The starting design is a 94-residue helical minibinder set against a plasmid stabilization protein from Hyphomicrobiales, or possibly one domain of it. All structures and shifts in binding described here are computed predictions, not observations.

Target sequence: MRVELAAKAESDLRDIALFIAADNPARAMSFYEELETACLELARFPERFQVIHSSDGAEIRRRVYGKYVILYRFFKIRIVVLRVVRGSINLDALFDGSDSEI

Starting design: DIIIIFFLFFYYYIDNDDDDEDYEKVLNLFINYYELASAIYNAIMKKAKKAKKKGKNKKEAKKLIALAKGAISFFRGRFIARVEAIKRRRRRRQ

In silico complex, binder last:
Amino acid sequence: MRVELAAKAESDLRDIALFIAADNPARAMSFYEELETACLELARFPERFQVIHSSDGAEIRRRVYGKYVILYRFFKIRIVVLRVVRGSINLDALFDGSDSEI
Amino acid sequence: DIIIIFFLFFYYYIDNDDDDEDYEKVLNLFINYYELASAIYNAIMKKAKKAKKKGKNKKEAKKLIALAKGAISFFRGRFIARVEAIKRRRRRRQ
């Protein structure tokens, strides 16, 4: 079972850490590690979390981690983390504006 | 220099790896972690310069400088862990 982070997901993690680092650099580093670990742990039970979008045999699922949501695709033996975003964000806007990137 | 330290470490991993298949993956990981480590290091050092400007915040500036150095080691550790995972998968296939 392989977990890969898409380029946008890597940028999301970096942006979250930099946002926190403005006030609390130590917490920025620890939280980056927490989020990164939560992404990589998806390999253990990839079907555990809610499907939020389904198209052509591909499922997009979400894992809630604190105030953030990890959006990932699971297909066969591959997991691709697509995004890591604030949980208050409108998911319909994500799908409308960037379907090719989710 | 932070740039030189990260570059020498990247060079070591590339030079010791005969498989070009992993090169682009390792390069992209290096760029990502280098950029992140540099940005956080610079943000901390900016705070340290402000503390030093007050003249009597030596203790605060010293703490911030130590934290900035720790950030480099922290993200270097994350980079190493990600590269080792790539190389571990490759060894299992052989």

The binder's second and third helices lie across a mostly helical face of the target. From helix 2, Leu36, Ala39, Ile40 and Ile44 cover target Leu18, Ala21, Pro25 and Tyr32. From helix 3, Leu67, Ala71, Phe74 and Phe75 gather around target Met29. Further along, binder Arg78 and Arg82 form salt bridges with an acidic patch of target Glu10, Glu33 and Glu36.

## Variant 1: L36E, I40M, R78D

Binder Leu36 rests against target Arg14, Leu18 and Tyr32, Ile40 meets target Ala21, and Arg78 pairs with target Glu33 and Glu36. If L36E, I40M and R78D are made, the binder is predicted to bind far worse. No reliable pose emerges. Burying one carboxylate and pointing another at the acidic patch are both plausible causes.

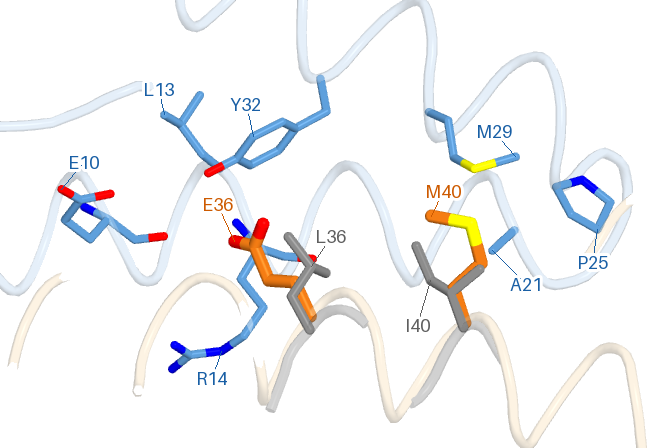
L36E and I40M laid onto the earlier pose, with old side chains gray, new ones orange and target residues, including Arg14, Ala21 and Tyr32, blue. Here and below, any dashes link polar atoms that lie close in one sampled model; a bond that most other predictions lack is treated as absent in the text.

## Variant 2: N32S, E35Q, A71N, F74S

Binder Asn32 and Glu35 graze target Arg14, while Ala71 and Phe74 lie against target Met29. I'd call N32S, E35Q, A71N and F74S together a predicted loser for binding. Binder Asn71 still meets target Met29, but Ser74 hardly reaches it, and Arg78 loses its salt bridge to target Glu33. A more polar cover over the methionine may be responsible.

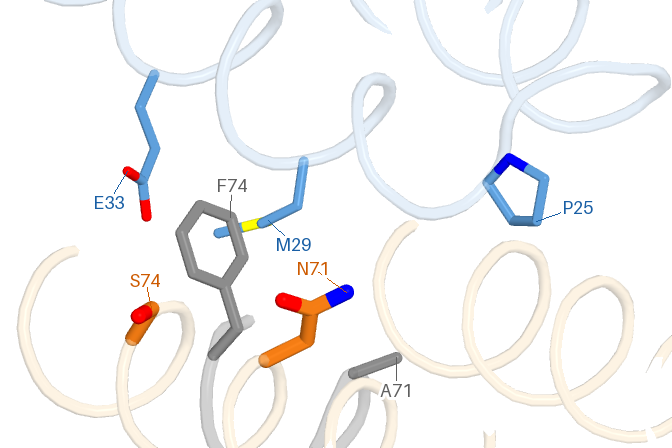
F74S and A71N beside target Pro25, Met29 and Glu33.

## Variant 3: Y33F, L36I, I40V, R89A

Binder Tyr33 touches target Tyr32 and hydrogen-bonds to target Glu36. Binder Leu36 and Ile40 cover the target around Leu18 and Ala21, and binder Arg89 reaches the target's Met1 backbone and Arg2. With Y33F, L36I, I40V and R89A, the binder may well bind more avidly, by prediction, and this variant becomes the incumbent.

Binder Ile36 trades target Leu18 for Ala17, Val40 shifts to target Pro25 and Met29, and Arg82 gains a hydrogen bond to target Tyr32. Binder Phe33 and Ala89 give up their predecessors' hydrogen bonds. Better seating may outweigh that loss, though no change is isolated.

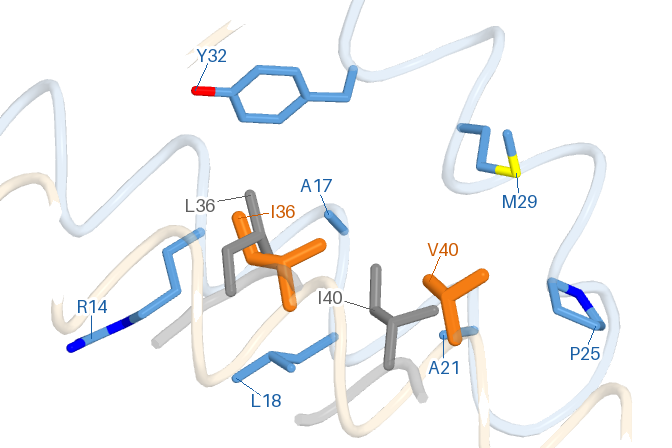
L36I and I40V among target Arg14, Ala17, Pro25, Met29 and Tyr32.

## Variant 4: N32K, K47Y

Binder Asn32 hydrogen-bonds to target Arg14, and Lys47 to the backbone of target Asp23. Relative to the incumbent, N32K with K47Y greatly weakens the modelled association. Binder Tyr47 keeps the backbone bond and touches target Pro25, while Lys32 leaves target Arg14 for Glu10 and Ser11. A positive charge beside that arginine may be costly, although the tyrosine could share the blame.

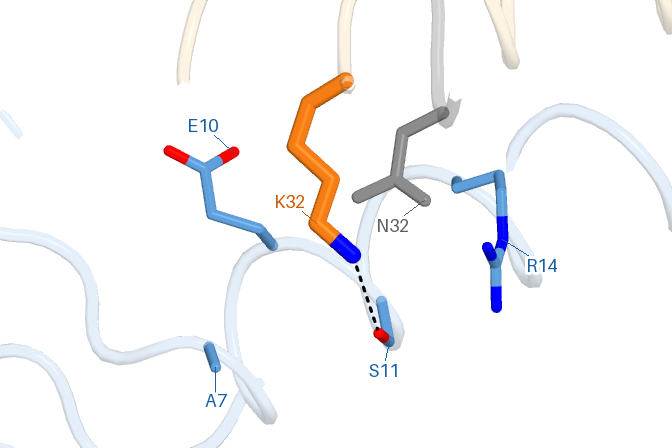
N32K with target Ala7, Glu10, Ser11 and Arg14.

## Variant 5: I36M, I44L, A71Y, R82H

Binder Ile36 touches target Arg14, Ala17 and Tyr32, Ile44 meets target Pro25, Ala71 meets target Met29, and Arg82 bridges target Glu10 and Glu36. With I36M, I44L, A71Y and R82H in place, predicted binding falls sharply. Binder Met36 and Leu44 keep the same partners, but His82 offers only hydrogen bonds to the glutamates. Binder Tyr71 extends to target Ala26, while Val40 and Phe75 lose target Met29. Lost charge pairing and crowding are both likely costs.

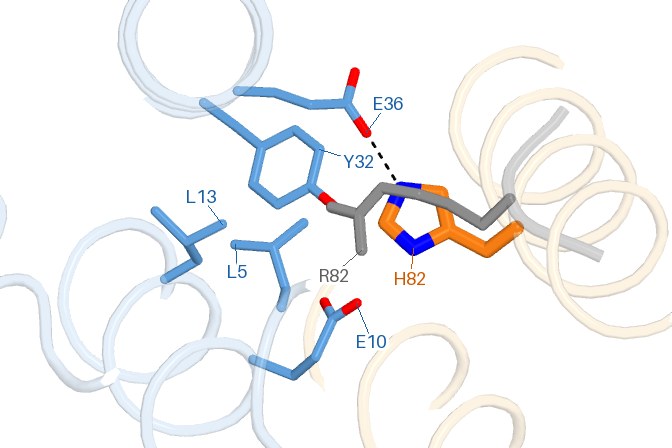
R82H with target Glu10, Tyr32 and Glu36.

## Variant 6: N28F, A43G

Binder Asn28 has no lasting target contact, and Ala43 sits against target Pro25. If N28F and A43G are made, the binder is expected to bind better, so both carry forward. Binder Phe28 lies across target Ala7 and Glu10, Gly43 only brushes the proline, and Phe74 picks up target Tyr32. The new ring probably extends the buried surface, though the glycine may also help the helix settle.

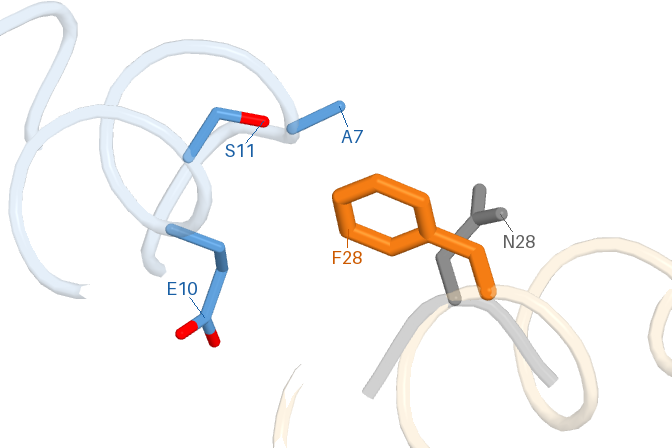
N28F beside target Ala7, Glu10 and Ser11.

## Variant 7: I36Q, V40I

Binder Ile36 nestles against target Arg14 and Tyr32, and Val40 against target Pro25. I'd call I36Q with V40I a heavy loser for predicted binding. The complex has no dependable pose. Isoleucine at binder position 40 is compatible with the starting pose, so suspicion falls mainly on the polar glutamine at a hydrophobic site.

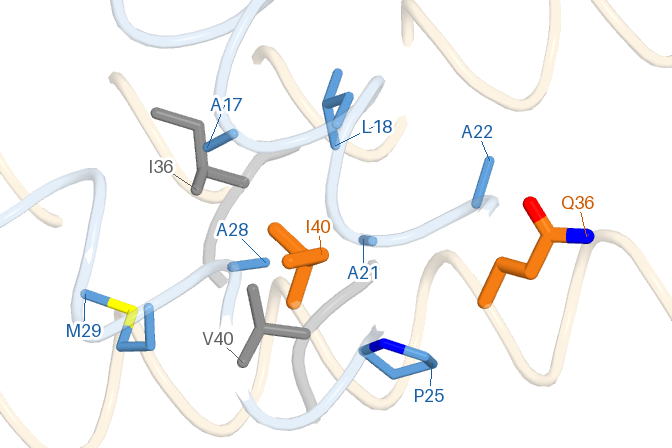
V40I and I36Q near target Ala17, Leu18, Ala21, Pro25 and Met29.

## Variant 8: Y11G, Y23K, N32V

Binder Tyr11 and Tyr23 make no steady contact with the target, while Asn32 leans on target Arg14. With Y11G, Y23K and N32V, the binder may well bind far less avidly, according to the prediction. Binder Val32 still touches the arginine, and Phe74 slips off target Tyr32. The contacts hardly explain so large a drop; removing the tyrosines may destabilize the binder's fold.

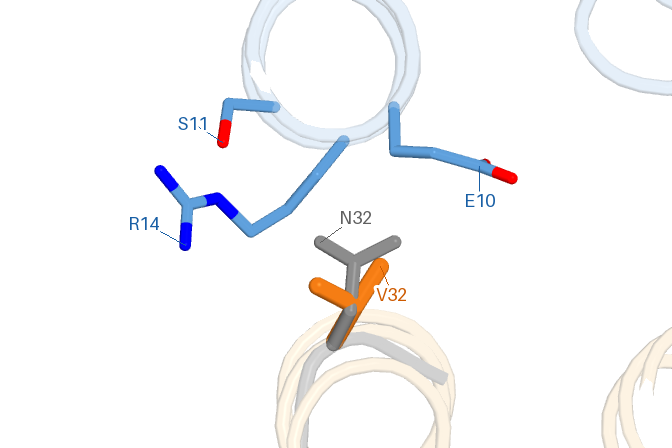
N32V with target Glu10, Ser11 and Arg14.

## Variant 9: Y11G, K25M, N32V

Of binder Tyr11, Lys25 and Asn32, only the last has a steady partner, target Arg14. Relative to the incumbent, Y11G, K25M and N32V severely weaken the computed association, leaving no trustworthy pose. Y11G and N32V recur from the previous variant, and both introduce residues poorly suited to helices, which suggests a shared structural cost.

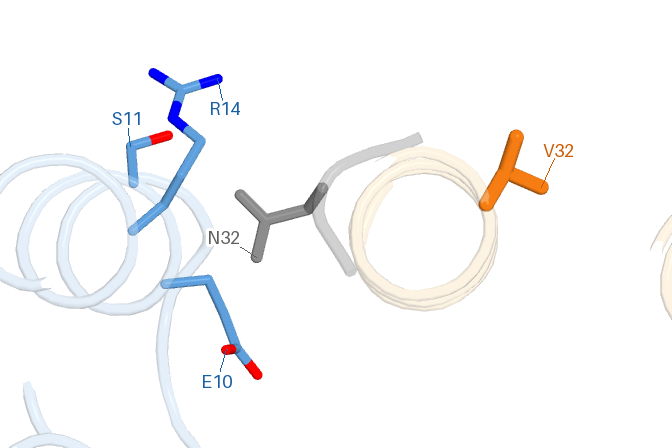
N32V laid onto the earlier pose, beside target Glu10, Ser11 and Arg14.

## Variant 10: N32S, K47R

Binder Asn32 touches target Arg14, and Lys47 contacts target Pro25 and the Asp23 backbone. With N32S and K47R in place, predicted binding stays about level, and the incumbent remains. Binder Ser32 only skims the arginine, and Arg47 only skims target Asn24 and Pro25. The original contacts therefore seem to contribute little.

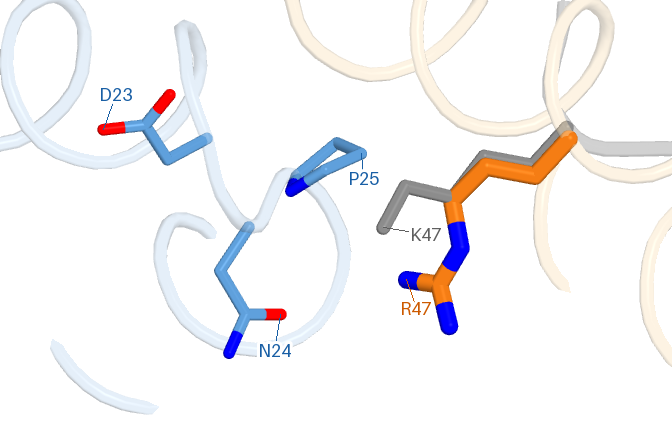
K47R with target Asp23, Asn24 and Pro25.

## Variant 11: F74S, F75L

Binder Phe74 and Phe75 both cover target Met29 and Tyr32, and the former also meets target Glu33. If F74S and F75L are made, the binder is predicted to bind about equally well, and neither is kept. Binder Leu75 retains the ring's partners, Ser74 hydrogen-bonds to target Glu33, and binder Arg78 regains a salt bridge to that glutamate. These polar contacts may offset the lost aromatic surface.

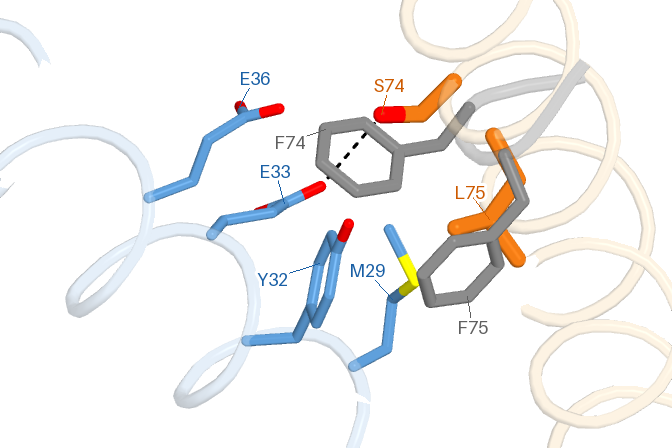
F74S and F75L facing target Met29, Tyr32, Glu33 and Glu36.

## Variant 12: F33Q, E35Q, F74L

Binder Phe33 and Phe74 touch target Tyr32, and Glu35 forms a salt bridge with target Arg14. I'd call F33Q, E35Q and F74L a loser for modelled binding. Binder Gln33 hydrogen-bonds to the tyrosine and Gln35 to the arginine, while Leu74 no longer reaches the tyrosine. The new bonds apparently do not repay the lost charge pair and ring contacts.

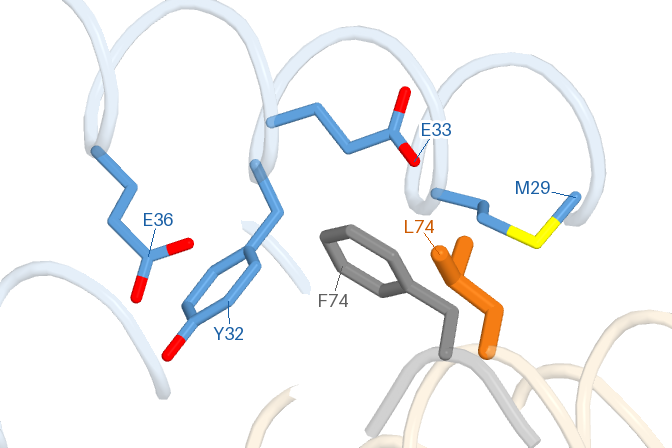
F74L with target Met29, Tyr32, Glu33 and Glu36.

## Variant 13: A71V, F74M

Binder Ala71 abuts target Met29, and Phe74 spans target Met29, Tyr32 and Glu33. With A71V and F74M, the modelled binder may well bind less avidly. Both new residues touch target Met29, but binder Met74 misses the tyrosine. Since variant 11 tolerates losing this ring, the bulkier, beta-branched valine is a reasonable suspect.

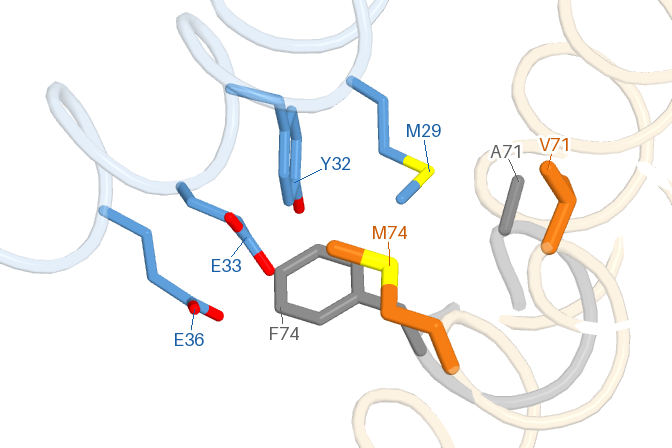
F74M and A71V near target Met29, Tyr32 and Glu33.

## Variant 14: E35Y, I44V, F75R

Binder Glu35 pairs with target Arg14, Ile44 meets target Pro25, and Phe75 covers target Met29 and Tyr32. Relative to the incumbent, E35Y, I44V and F75R greatly weaken the predicted association. There is no reliable pose to inspect. A charge in the hydrophobic centre is the likeliest problem, perhaps compounded by removing the salt bridge.

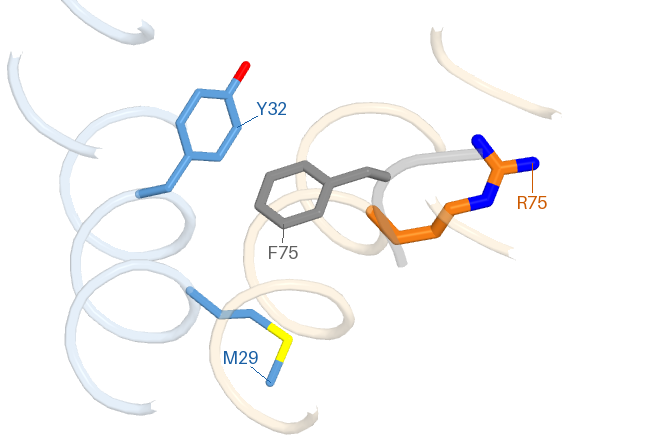
F75R laid onto the earlier pose, beside target Met29 and Tyr32.

## Variant 15: D18R, D22E, I44L

Binder Asp18, in a loop, and Asp22, in helix 2, have no steady target partners, while Ile44 touches target Pro25. With D18R, D22E and I44L in place, predicted binding rises, giving a new incumbent. Binder Leu44 keeps the proline and adds target Ala26. That wider nonpolar contact may explain the gain, but the other changes could act through overall charge or helix stability.

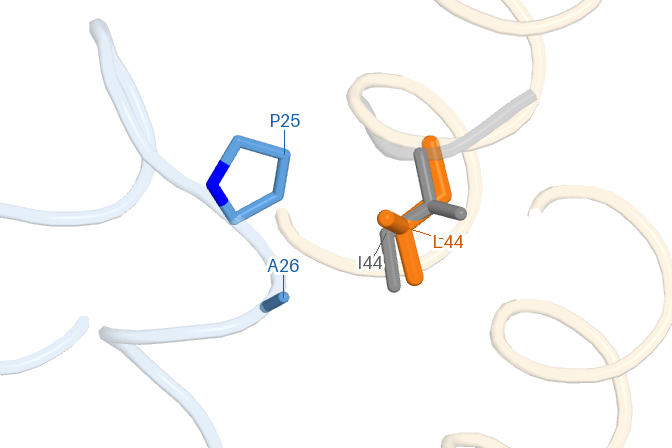
I44L with target Pro25 and Ala26.

## Variant 16: N32Q, F33M, A39V, L44W

Binder Asn32 touches target Arg14, Phe33 meets target Tyr32, Ala39 grazes target Leu18 and Ala21, and Leu44 covers target Pro25 and Ala26. If N32Q, F33M, A39V and L44W are made, the binder is expected to bind worse. Binder Val39 presses on target Leu18 and Trp44 stretches to target Met29, but Leu29 loses target Glu10 and Phe74 loses target Tyr32. The extra bulk may shift the helices out of their seat.

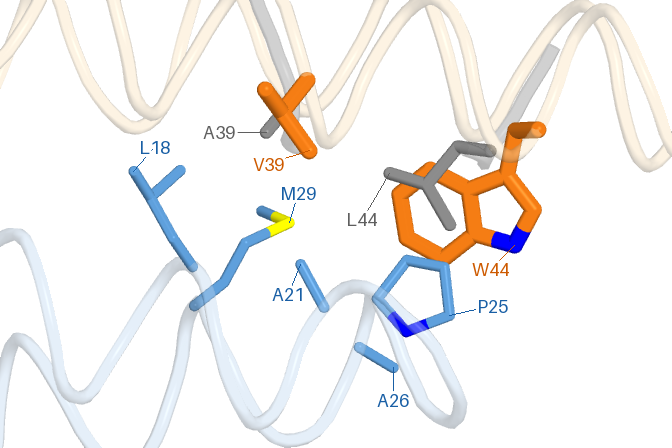
L44W and A39V among target Leu18, Ala21, Pro25, Ala26 and Met29.

## Variant 17: N32V, A85S, R92E

Binder Asn32 leans on target Arg14, Ala85 has no steady partner, and Arg92 sits near the like charge of target Arg2. I'd call N32V, A85S and R92E a predicted loser for binding. Binder Glu92 does form a salt bridge with target Arg2, which Ser85 brushes, but Val32 scarcely reaches target Arg14. Every variant carrying N32V fares worse, which implicates the valine without isolating it.

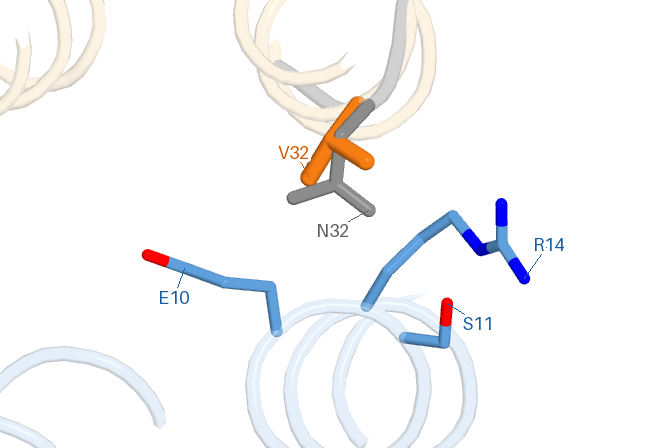
N32V near target Glu10, Ser11 and Arg14.

## Variant 18: L8Y, K47E

Binder Leu8 makes no lasting target contact, and Lys47 lies against target Pro25. With L8Y and K47E, the binder may well bind much as before, by prediction, so the incumbent stays. Binder Tyr8 finds no target partner, and Glu47 still touches the proline. Charge seems to matter little at this edge.

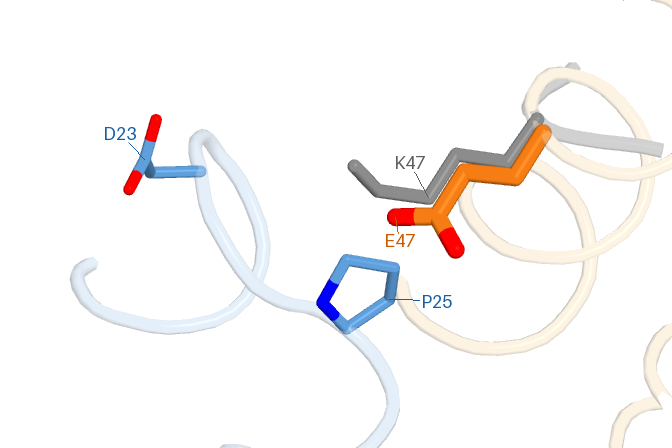
K47E with target Asp23 and Pro25.

## The resulting design

Variant 15 is the best overall, with a confidently modelled interface and far better predicted binding than the start. It carries Y33F, L36I, I40V and R89A, then N28F and A43G, then D18R, D22E and I44L.

Final design: DIIIIFFLFFYYYIDNDRDDEEYEKVLFLFINFYEIASAVYNGLMKKAKKAKKKGKNKKEAKKLIALAKGAISFFRGRFIARVEAIKRARRRRQ

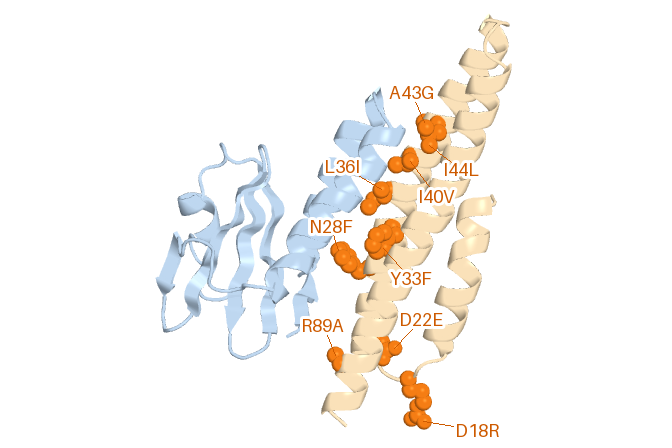
The whole final complex, with the target pale blue, the binder pale orange and side chains that differ from the start as orange spheres.

## What this target wants

The predictions favor a close-fitting nonpolar surface over target Pro25, Ala26, Met29 and Tyr32. On the binder, that means medium aliphatic residues at 36, 40 and 44, a small alanine at 71, and phenylalanines at 33, 74 and 75, although Ser74 with Leu75 does about as well. Binder Phe28 extends this surface toward target Ala7.

Around that centre they favor complementary charges: binder Arg78 and Arg82 facing the target's acidic patch, especially Glu10 and Glu36, and binder Glu35 facing target Arg14. Binder position 47 accepts either charge, and position 32 accepts asparagine or serine.

They disfavor variants with polar residues at binder position 36, arginine at 75, larger residues at 71, lysine or valine at 32, glycine at 11, or replacements for Arg78 or Arg82. Because the changes always come in groups, each of these preferences remains an inference.